Researcher: The target is a phosphoesterase from a Bacillota bacterium, and the sequence may cover only one of its domains.
Target sequence: MKVGLISDTHIPYRARHLPKEIFTLFSQVDLILHAGDLLELSVIGDLSVLAPVEAVAGNVDSFEVRAKLPRRRLLQLEDAAVGLIHGDGSGYDTPGRALRAFPDADCVVFGHSHRPMIEIRGGKLLVNPGSACDPRTMPEPTVGFLYIEADGMRAEIVGLHSGQVTQGPWHKYGG
Starting binder, a 64-residue minibinder: MLRYESYKNIRFAISDDGDIIIILHLKRGFVAIIKDGRVIKKFPKDDAENLTDEDFERLYEEVR

Predicted structure:
């Protein structure tokens, strides 16, 4: 199973539309996960022509978005439990907050920091795809992929301008 | 002028500059047209597997 990972699109304020590269990069995925800060529901509509979209609300999403999207999701994707959360809260430890929200997940996908990340922590795969539209101090906007296999998974981060792929380690379920 | 790609039940026609993408979803039975990162047109297509490259060219000319 191939999953597209996208977060912190901040449309329309940081970009007017999704980067066109999304529509070719995510053309080959079975599912898209959006980790929040959309900011318009039209982002989900545009992505949905490529694959089904599961999304959560982020901290700067409008009342309309928060009325329609949950703050967190736990998804069963083949043999993997995947948590989806924006990761906002008090303090600096966005990855730690995301991890603690899903004690039983194999993988947690989060956003908020705009900082792409792939890390194995506490026996779980943590993935932040970064921001597709607003990289802040990062070199370029990014998206991610999650590859789910029978006994494990791997993540990737892709630079939207360079096409550079950063591959994460293989993560075996349960440990 | 158009490049063609396929993935599972989806066919794509992509303009040279990438600014226009035409998606044909064979299993869900629709055509979608993306311009500059936004879906500008979406309509049902019951016999989607029968669209030819010429049909994609006509759709492209209608929206460019």
């Amino acid at each position: 199973m191939k999953v597209g990972l996208i977060s912190d699109t901040h449309i329309p304020y940081r970009a007017r539309h999704l980067p066109k590269e999304i529509f070719t990069l995510f053309s080959q995925v079975d599912l898209i996960l959006h980790a929040g800060d959309l900011l318009e529901l039209s982002v989900i509509g545009d992505l949905s022509v490529l694959a089904p979209v599961e999304a959560v609300a982020g901290n700067v999403d409008s009342f309309e978005v928060r009325a329609k999207l949950p703050r967190r999701r736990l998804l069963q994707l083949e043999d993997a439990a995947v948590g989806l959360i924006h990761g906002d809260g008090s303090g600096y430890d966005t990855p730690g907050r995301a991890l603690r929200a899903f004690p039983d997940a194999d993988c947690v996908v989060f956003g908020h920091s705009h900082r792409p990340m792939i890390e194995i922590r506490g026996g779980k795969l943590l993935v932040n795809p970064g921001s597709a539209c607003d990289p802040r101090t990062m070199p370029e906007p990014t998206v991610g992929f999650l590859y789910i296999e029978a006994d494990g998974m791997r993540a990737e981060i892709v630079g939207l301008h360079s096409g550079q792929v950063t591959q994460g380690p293989w993560h075996k379920y349960g440990g | 002028m158009l490049r063609y790609e396929s993935y599972k039940n989806i066919r794509f026609a992509i303009s040279d500059d990438g600014d226009i993408i035409i998606i044909l979803h064979l299993k869900r039975g629709f055509v979608a047209i993306i311009k500059d990162g936004r879906v500008i047109k979406k309509f049902p297509k019951d016999d989607a597997e029968n669209l030819t490259d010429e049909d994609f060219e006509r759709l492209y000319e209608e929206v460019r």
All structures here are computed, and each binding change reflects how a structure prediction model rates that variant's interface, not a measurement.
The starting binder is the first template, meaning the best design so far. Take D55E, in the binder's helix 1. Is this mutant a weaker or stronger partner for the target?

Modeller: Apparently neither; predicted binding is about the same, and the template stays as it is. Asp55 has no steady contact with the target, and neither does Glu55. The replacement keeps the negative charge and adds a little length, so a neutral result is unsurprising this far from the interface.

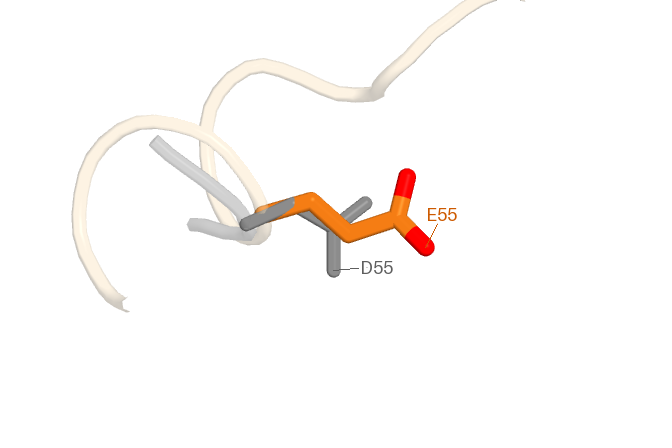
Close-up of D55E, with the old side chain in gray and the new one in orange; no target residue is close enough to be drawn in blue. Here and below, any dashes link polar atoms that lie close in one sampled model; some don't hold up in repeat predictions, and the text doesn't count them.

Researcher: Next is Y7N/K8Y/R38N, two neighbours in a binder loop plus one residue in strand 5. What is the expected affinity change?

Modeller: A decrease, so the template is kept. In the template, Tyr7 packs against the target's Ser27, Gln28 and Val29 and its side chain hydrogen-bonds to the backbone of Gln28. Lys8 forms a salt bridge with Asp30, and Arg38 packs against His17. The model places none of the three new side chains confidently. Tyr8 cannot replace the lysine's charge, which may contribute, but the three effects can't be separated.

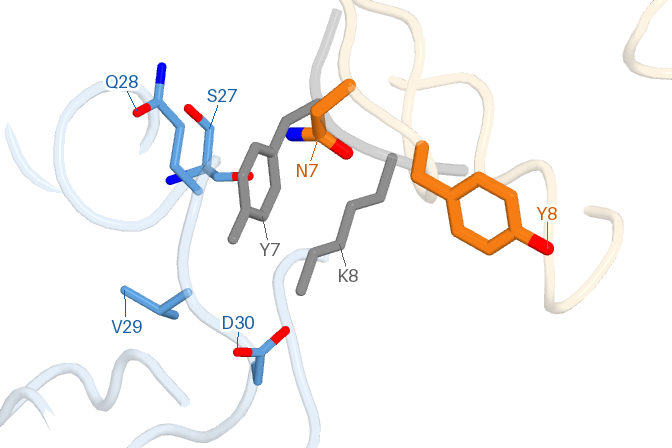
Close-up of Y7N and K8Y, laid onto the earlier design's pose, with target residues Ser27, Gln28, Val29 and Asp30.

Researcher: Suppose someone swapped in K8R/R38Y instead. Would that be an upgrade for binding?

Modeller: No, a downgrade by the predictions, and the template stands. Arg8 keeps the positive charge that Lys8 uses to pair with the target's Asp30, while Tyr38 gives up the charge of the arginine beside His17. Neither new side chain has a reliable modelled position. Charge at position 8 is evidently not enough to rescue this pair, but which replacement does the harm is unresolved.

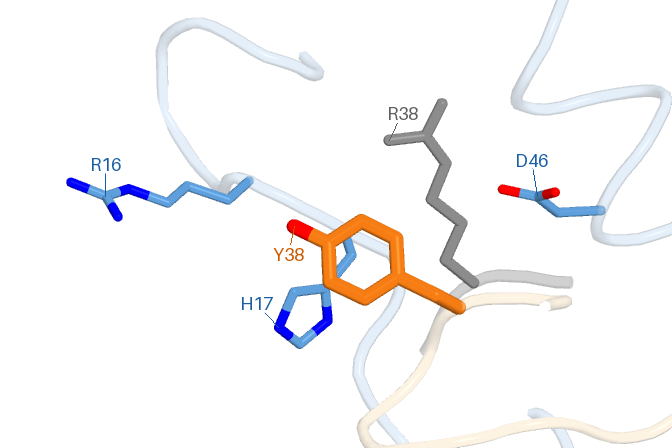
Close-up of R38Y, with target residues Arg16, His17 and Asp46.

Researcher: Does D36N, in the loop before strand 5, reduce the binder's affinity for the target?

Modeller: No, the prediction leaves it about as is, and the template doesn't change. Asp36 only grazes the target's His17 and Leu18, and Asn36 does the same. The two side chains are nearly equal in size, so the likely reading is that the negative charge matters little here.

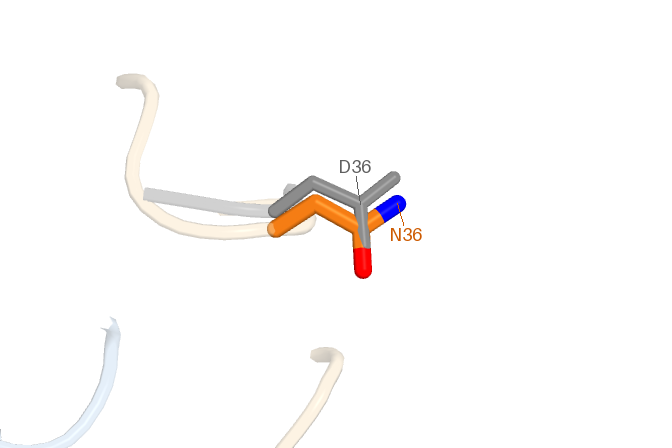
Close-up of D36N; no target residue is close enough to be drawn.

Researcher: Consider Y7K/G18F/A32L: two loop positions and one in strand 4. Is this mutant a weaker or stronger partner?

Modeller: Weaker, it appears, so the template remains. Tyr7 has its contacts with Ser27, Gln28 and Val29, Gly18 lies lightly against the target's Lys20, and Ala32 packs on Val49. None of the replacements is placed with confidence. Both Phe18 and Leu32 add bulk where the template has very small residues, so crowding is a possible cause, though losing the tyrosine could matter as well.

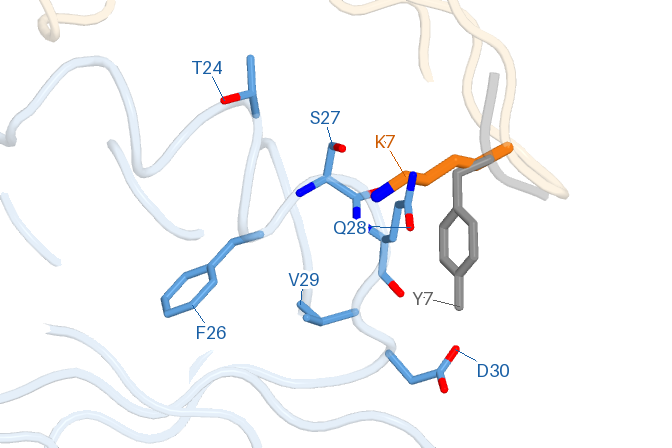
Close-up of Y7K, laid onto the earlier design's pose, with target residues Thr24, Phe26, Ser27, Gln28, Val29 and Asp30.

Researcher: What is the expected affinity change for I23R/D36E, in strand 3 and the loop before strand 5?

Modeller: A decrease, and the template is retained. Ile23 lightly touches the target's Val49 and Leu50; Asp36 has slight contact with His17 and Leu18. Neither replacement settles into a dependable modelled position. Arg23 puts a charge beside two greasy target residues, a plausible source of trouble, although Glu36 changes at the same time.

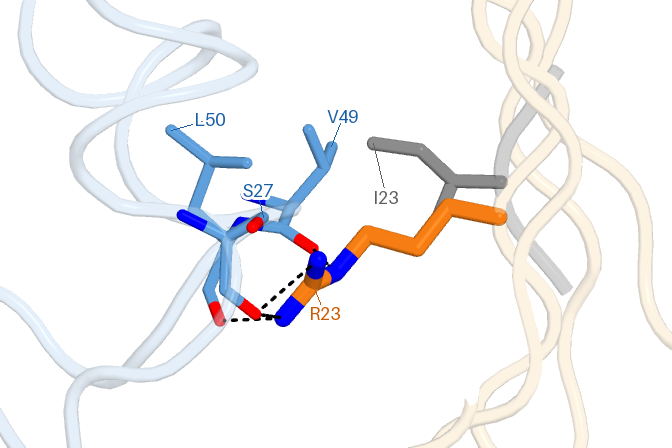
Close-up of I23R, with target residues Ser27, Val49 and Leu50.

Researcher: Suppose someone swapped in Y7E/R28F, both in binder loops. Would that be an upgrade?

Modeller: No, more of a wash in the predictions, with no change of template. Tyr7 packs on Ser27, Gln28 and Val29, while Arg28's side chain hydrogen-bonds to the backbone of the target's Ser48. The new side chains are not confidently placed, so the contacts don't explain why the pair breaks even. One replacement may offset the other, or both may be tolerated.

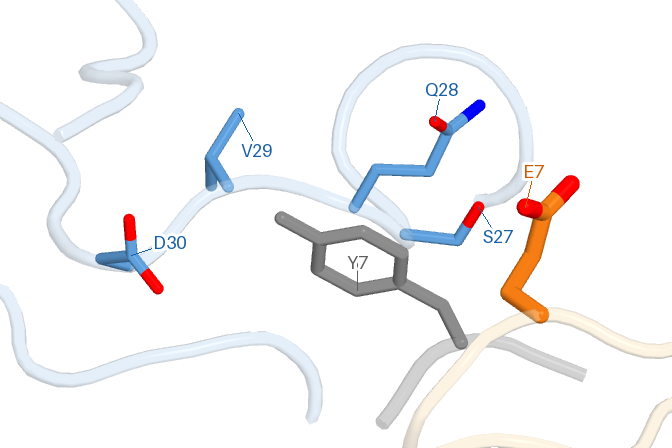
Close-up of Y7E, with target residues Ser27, Gln28, Val29 and Asp30.

Researcher: Does R28H/V39Y, a loop residue and one in strand 5, reduce the binder's affinity for the target?

Modeller: Yes, it is predicted to reduce it, and the template stays put. Arg28 has its hydrogen bond to Ser48's backbone. Val39 packs on Asp46 and Val49, and its own backbone hydrogen-bonds to Asp46. Both new side chains lack a trustworthy pose. Tyrosine is much larger than valine, so poor fit at 39 is one possibility, but this pair alone can't assign blame.

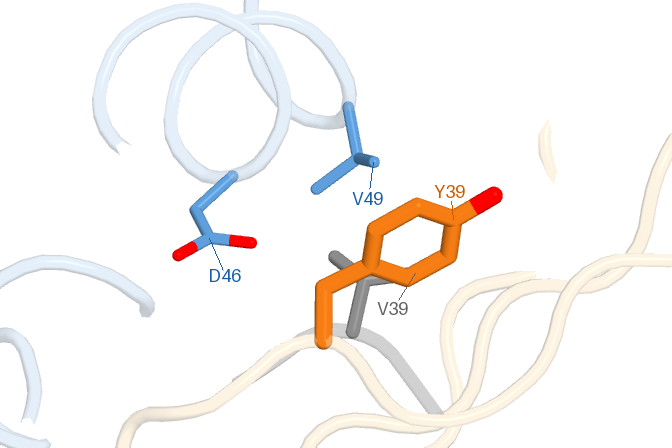
Close-up of V39Y, with target residues Asp46 and Val49.

Researcher: And I10Q/F30L, in strands 2 and 4: is this mutant a weaker or stronger partner?

Modeller: Weaker, it appears, so nothing is carried forward. Ile10 makes light contact with the target's Ser27 and Leu50, and Phe30 packs on Val49. Neither new side chain is modelled confidently. Gln10 brings polarity next to Leu50, and Leu30 loses an aromatic ring; either could plausibly cost binding.

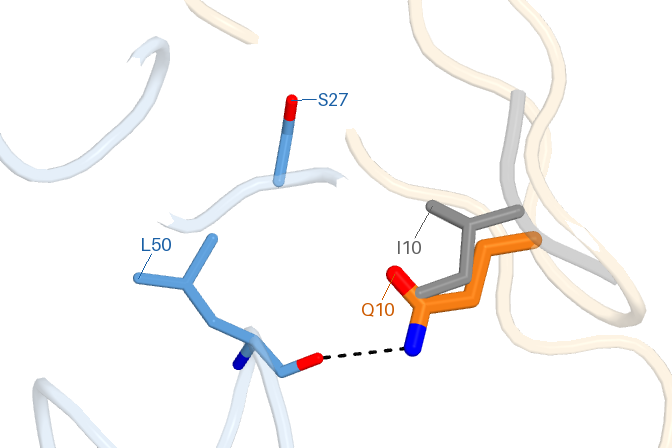
Close-up of I10Q, with target residues Ser27 and Leu50.

Researcher: What is the expected affinity change for G37W, which puts the largest side chain in place of the smallest?

Modeller: None to speak of, and the template is unchanged. Gly37, in the loop before strand 5, has slight contact with His17, Leu18, Phe23 and Asp46 on the target. Trp37 has no confident position, so the contacts can't show how it is accommodated. The extra aromatic surface brings no predicted benefit.

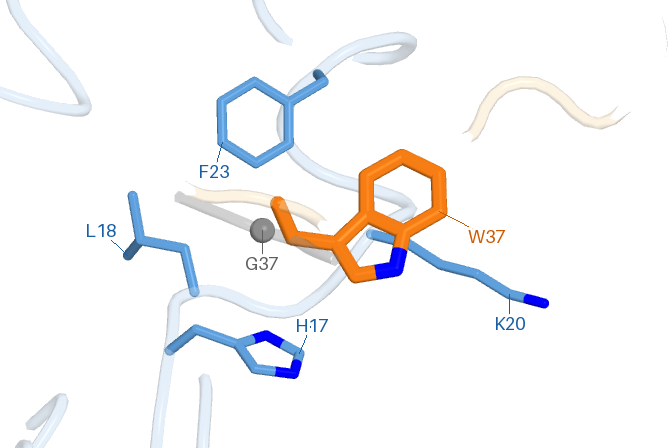
Close-up of G37W, with target residues His17, Leu18, Lys20 and Phe23.

Researcher: Suppose someone swapped in V39R alone, in strand 5. Would that be an upgrade for binding?

Modeller: No, a downgrade by the predictions, and the template holds. Val39 packs on Asp46 and Val49 and makes a backbone hydrogen bond to Asp46. Arg39 is not placed reliably. With no other replacement involved, the loss belongs to position 39. Arginine could in principle pair with Asp46, yet its size and charge probably suit the spot beside Val49 poorly.

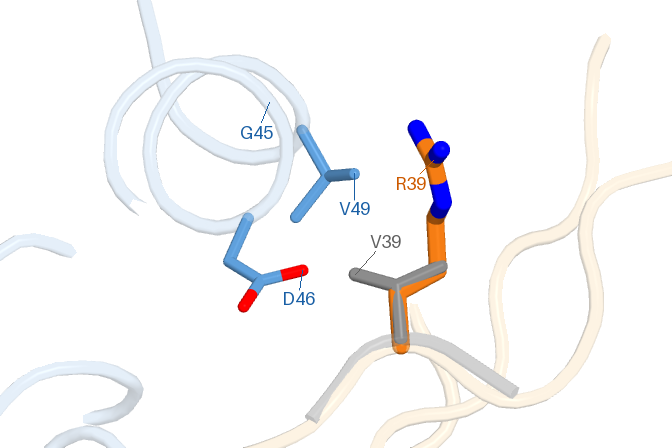
Close-up of V39R, with target residues Gly45, Asp46 and Val49.

Researcher: Does Y7Q/R28Q/V39N reduce the binder's affinity for the target?

Modeller: Yes, the model expects it to, so the template survives again. The mutant changes Tyr7 at Ser27, Gln28 and Val29, Arg28 at Ser48's backbone, and Val39 at Asp46 and Val49. All three replacements are uncharged and polar, and none has a confident pose. Putting a polar asparagine against Val49 likely hurts, but the other two may share in the loss.

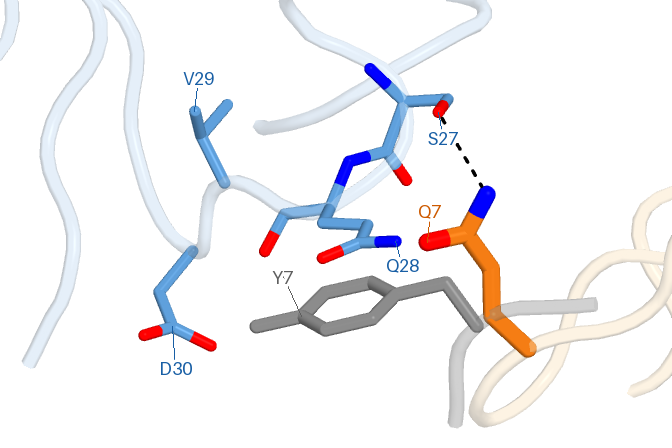
Close-up of Y7Q, with target residues Ser27, Gln28, Val29 and Asp30.

Researcher: Now F12M, a single replacement in strand 2. Is it a weaker or stronger partner?

Modeller: Stronger, it appears, and F12M becomes part of the template. Phe12 packs on Ser27; Met12 makes lighter contact with Phe23, Thr24 and Ser27. Elsewhere, Gly37 gains a backbone-to-backbone hydrogen bond with Leu18, while Tyr7 loses its bond to Gln28's backbone and Lys8 its salt bridge with Asp30. Methionine's flexible, nonpolar chain may adapt better here, but the contact changes run both ways.

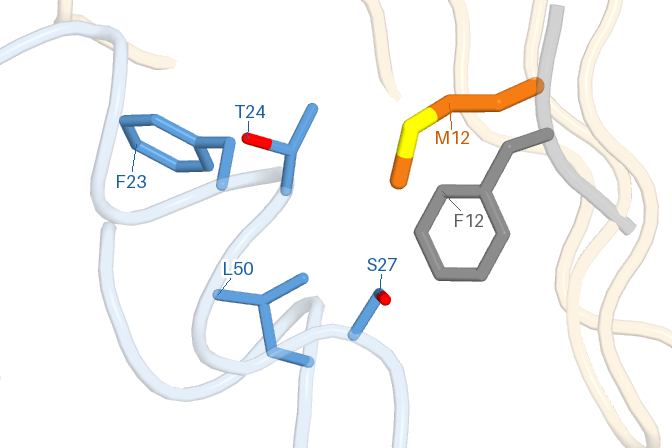
Close-up of F12M, with target residues Phe23, Thr24, Ser27 and Leu50.

Researcher: On that new template, what is the expected affinity change for I34Q/D36G, in strand 4 and the loop after it?

Modeller: A decrease, so the F12M template is kept. Gln34 still packs on the target's Phe23, as Ile34 does. Asp36's backbone hydrogen bond to His17 disappears, leaving Gly36 with slight contact to His17 and Leu18. Met12 packs more firmly on Ser27, but Asp19 loses its salt bridge with Lys20. A polar glutamine against Phe23 is a likely weakness, not an isolated one.

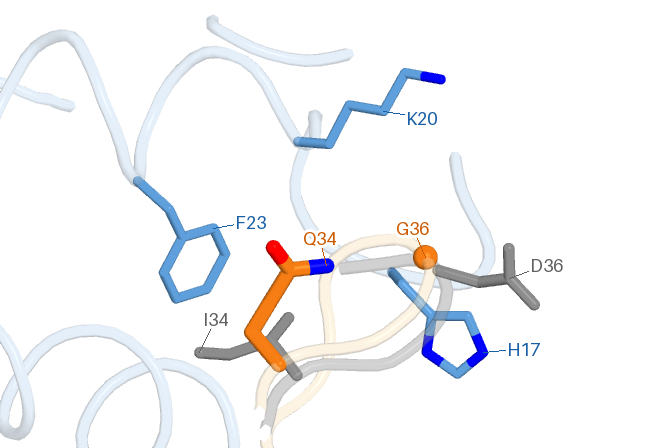
Close-up of I34Q and D36G, with target residues His17, Lys20 and Phe23.

Researcher: Suppose someone swapped in I34V/D36S/R38S. Would that be an upgrade?

Modeller: No, more of a wash, as predicted, and the template is unaltered. Val34 keeps the packing on Phe23. Ser36 loses the backbone hydrogen bond to His17, and Ser38 exchanges Arg38's packing on His17 for a hydrogen bond to it. Asp19's salt bridge with Lys20 is lost here too. The new bond at 38 may offset some of the losses.

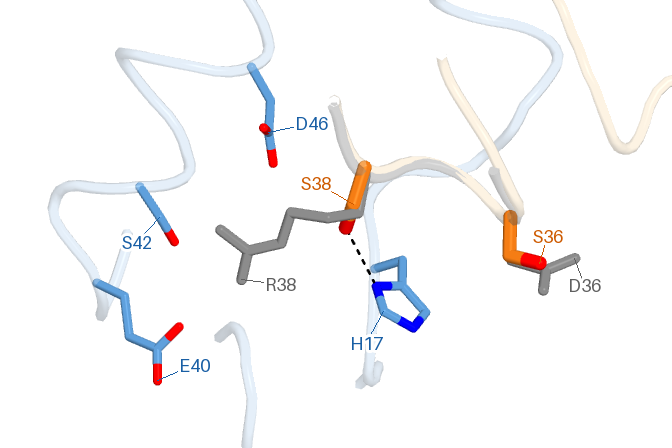
Close-up of R38S and D36S, with target residues His17, Glu40, Ser42 and Asp46.

Researcher: Does H25N/I34V, in strands 3 and 4, reduce the binder's affinity for the target?

Modeller: No, it is predicted to raise it, and both replacements join F12M in the template. His25 only skims Val49 and Leu50, whereas Asn25's side chain hydrogen-bonds to Val49's backbone. Val34 preserves the packing on Phe23. The new hydrogen bond is the clearest candidate for the gain, though the pair was not split.

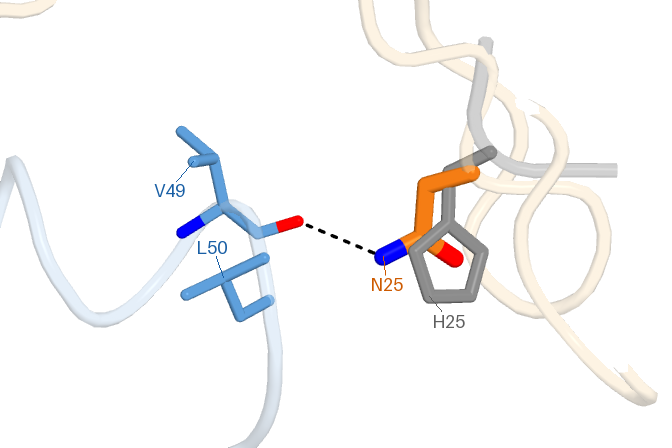
Close-up of H25N, with target residues Val49 and Leu50.

Researcher: Y7W/I23V/F30Y comes next, in a loop and strands 3 and 4. Is this mutant a weaker or stronger partner?

Modeller: Weaker, it appears, and by a large margin, so the template is kept. Yet the contacts look respectable: Trp7 still packs on Ser27 and Gln28, Val23 packs on Leu50, and Tyr30 keeps its packing on Val49 while adding hydrogen bonds to the backbone of Ser48 and Val49. They don't explain the size of the drop, nor which replacement causes it.

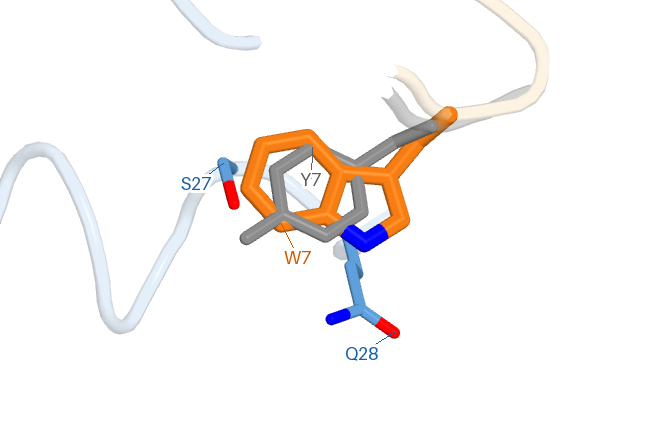
Close-up of Y7W, with target residues Ser27 and Gln28.

Researcher: What is the expected affinity change for Y7F/I10L/R28E, in a loop, strand 2 and another loop?

Modeller: An increase, and all three replacements enter the template. Phe7 keeps Tyr7's packing on Ser27 and Gln28, and Leu10 keeps Ile10's on Ser27 and Leu50. Glu28 loses Arg28's hydrogen bond to Ser48's backbone and has no steady target contact. Preserving nonpolar packing at 7 and 10 probably helps the mutant hold on, but the contacts don't show where the gain arises.

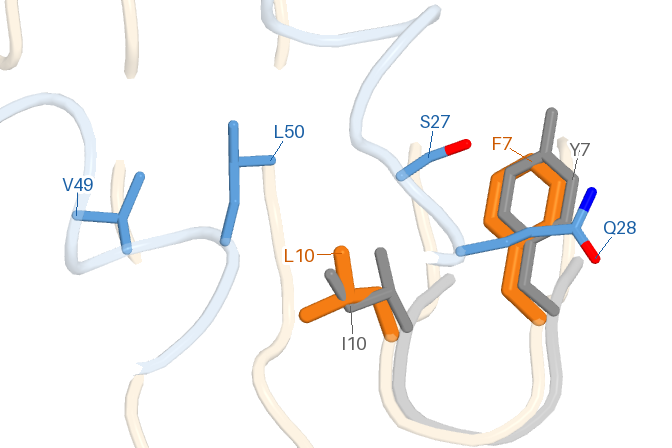
Close-up of I10L and Y7F, with target residues Ser27, Gln28, Val49 and Leu50.

Researcher: Which design ends up best, then?

Modeller: The last template, carrying Y7F, I10L, F12M, H25N, R28E and I34V. Its predicted binding is far better than the starting binder's, and its modelled interface is confident.
Final sequence: MLRYESFKNLRMAISDDGDIIIILNLKEGFVAIVKDGRVIKKFPKDDAENLTDEDFERLYEEVR

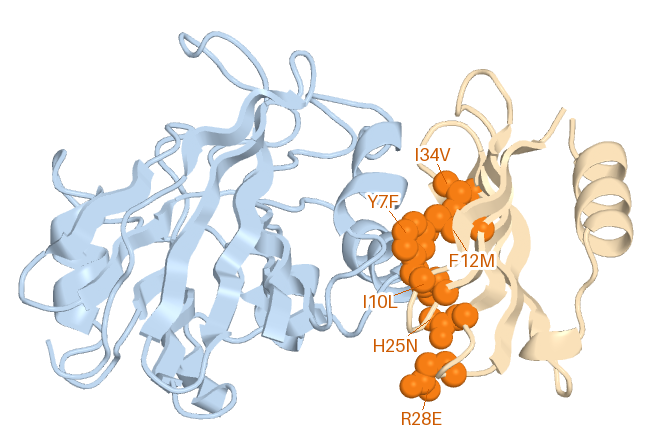
The whole final complex, with the target in pale blue, the binder in pale orange and the side chains that differ from the start as orange spheres.

Researcher: What does this target want from a binder?

Modeller: The predictions favor a largely nonpolar face with a few well-placed polar contacts.

At Ser27, Gln28 and Leu50, they favor Phe7, Leu10 and Met12. Only Met12 is backed by a single-replacement test. Aromaticity at 7 is no guarantee, since the mutant with Trp7 fares far worse.

Around Val49, keep Phe30, Ala32 and Val39. Val39 has the firmest support: arginine there is unfavorable on its own, and the mutants with tyrosine or asparagine also do worse. Asn25 adds a promising hydrogen bond to Val49's backbone. Against Phe23, valine at 34 is a sound choice; glutamine appears only in a weaker pair.

At the target's His17, Leu18 and Lys20, the final model uses Arg38 packing, backbone hydrogen bonds from Asp17, Asp36 and Gly37, and Asp19's salt bridge. Position 36 tolerates asparagine, and position 37 even tolerates tryptophan, without gain.

Avoid charge or bulk at 39, and be wary of arginine at 23 and glutamine at 10, both seen only in weaker combinations. Don't insist on every polar contact either: the predictions improve even when Lys8's salt bridge or Arg28's hydrogen bond is lost.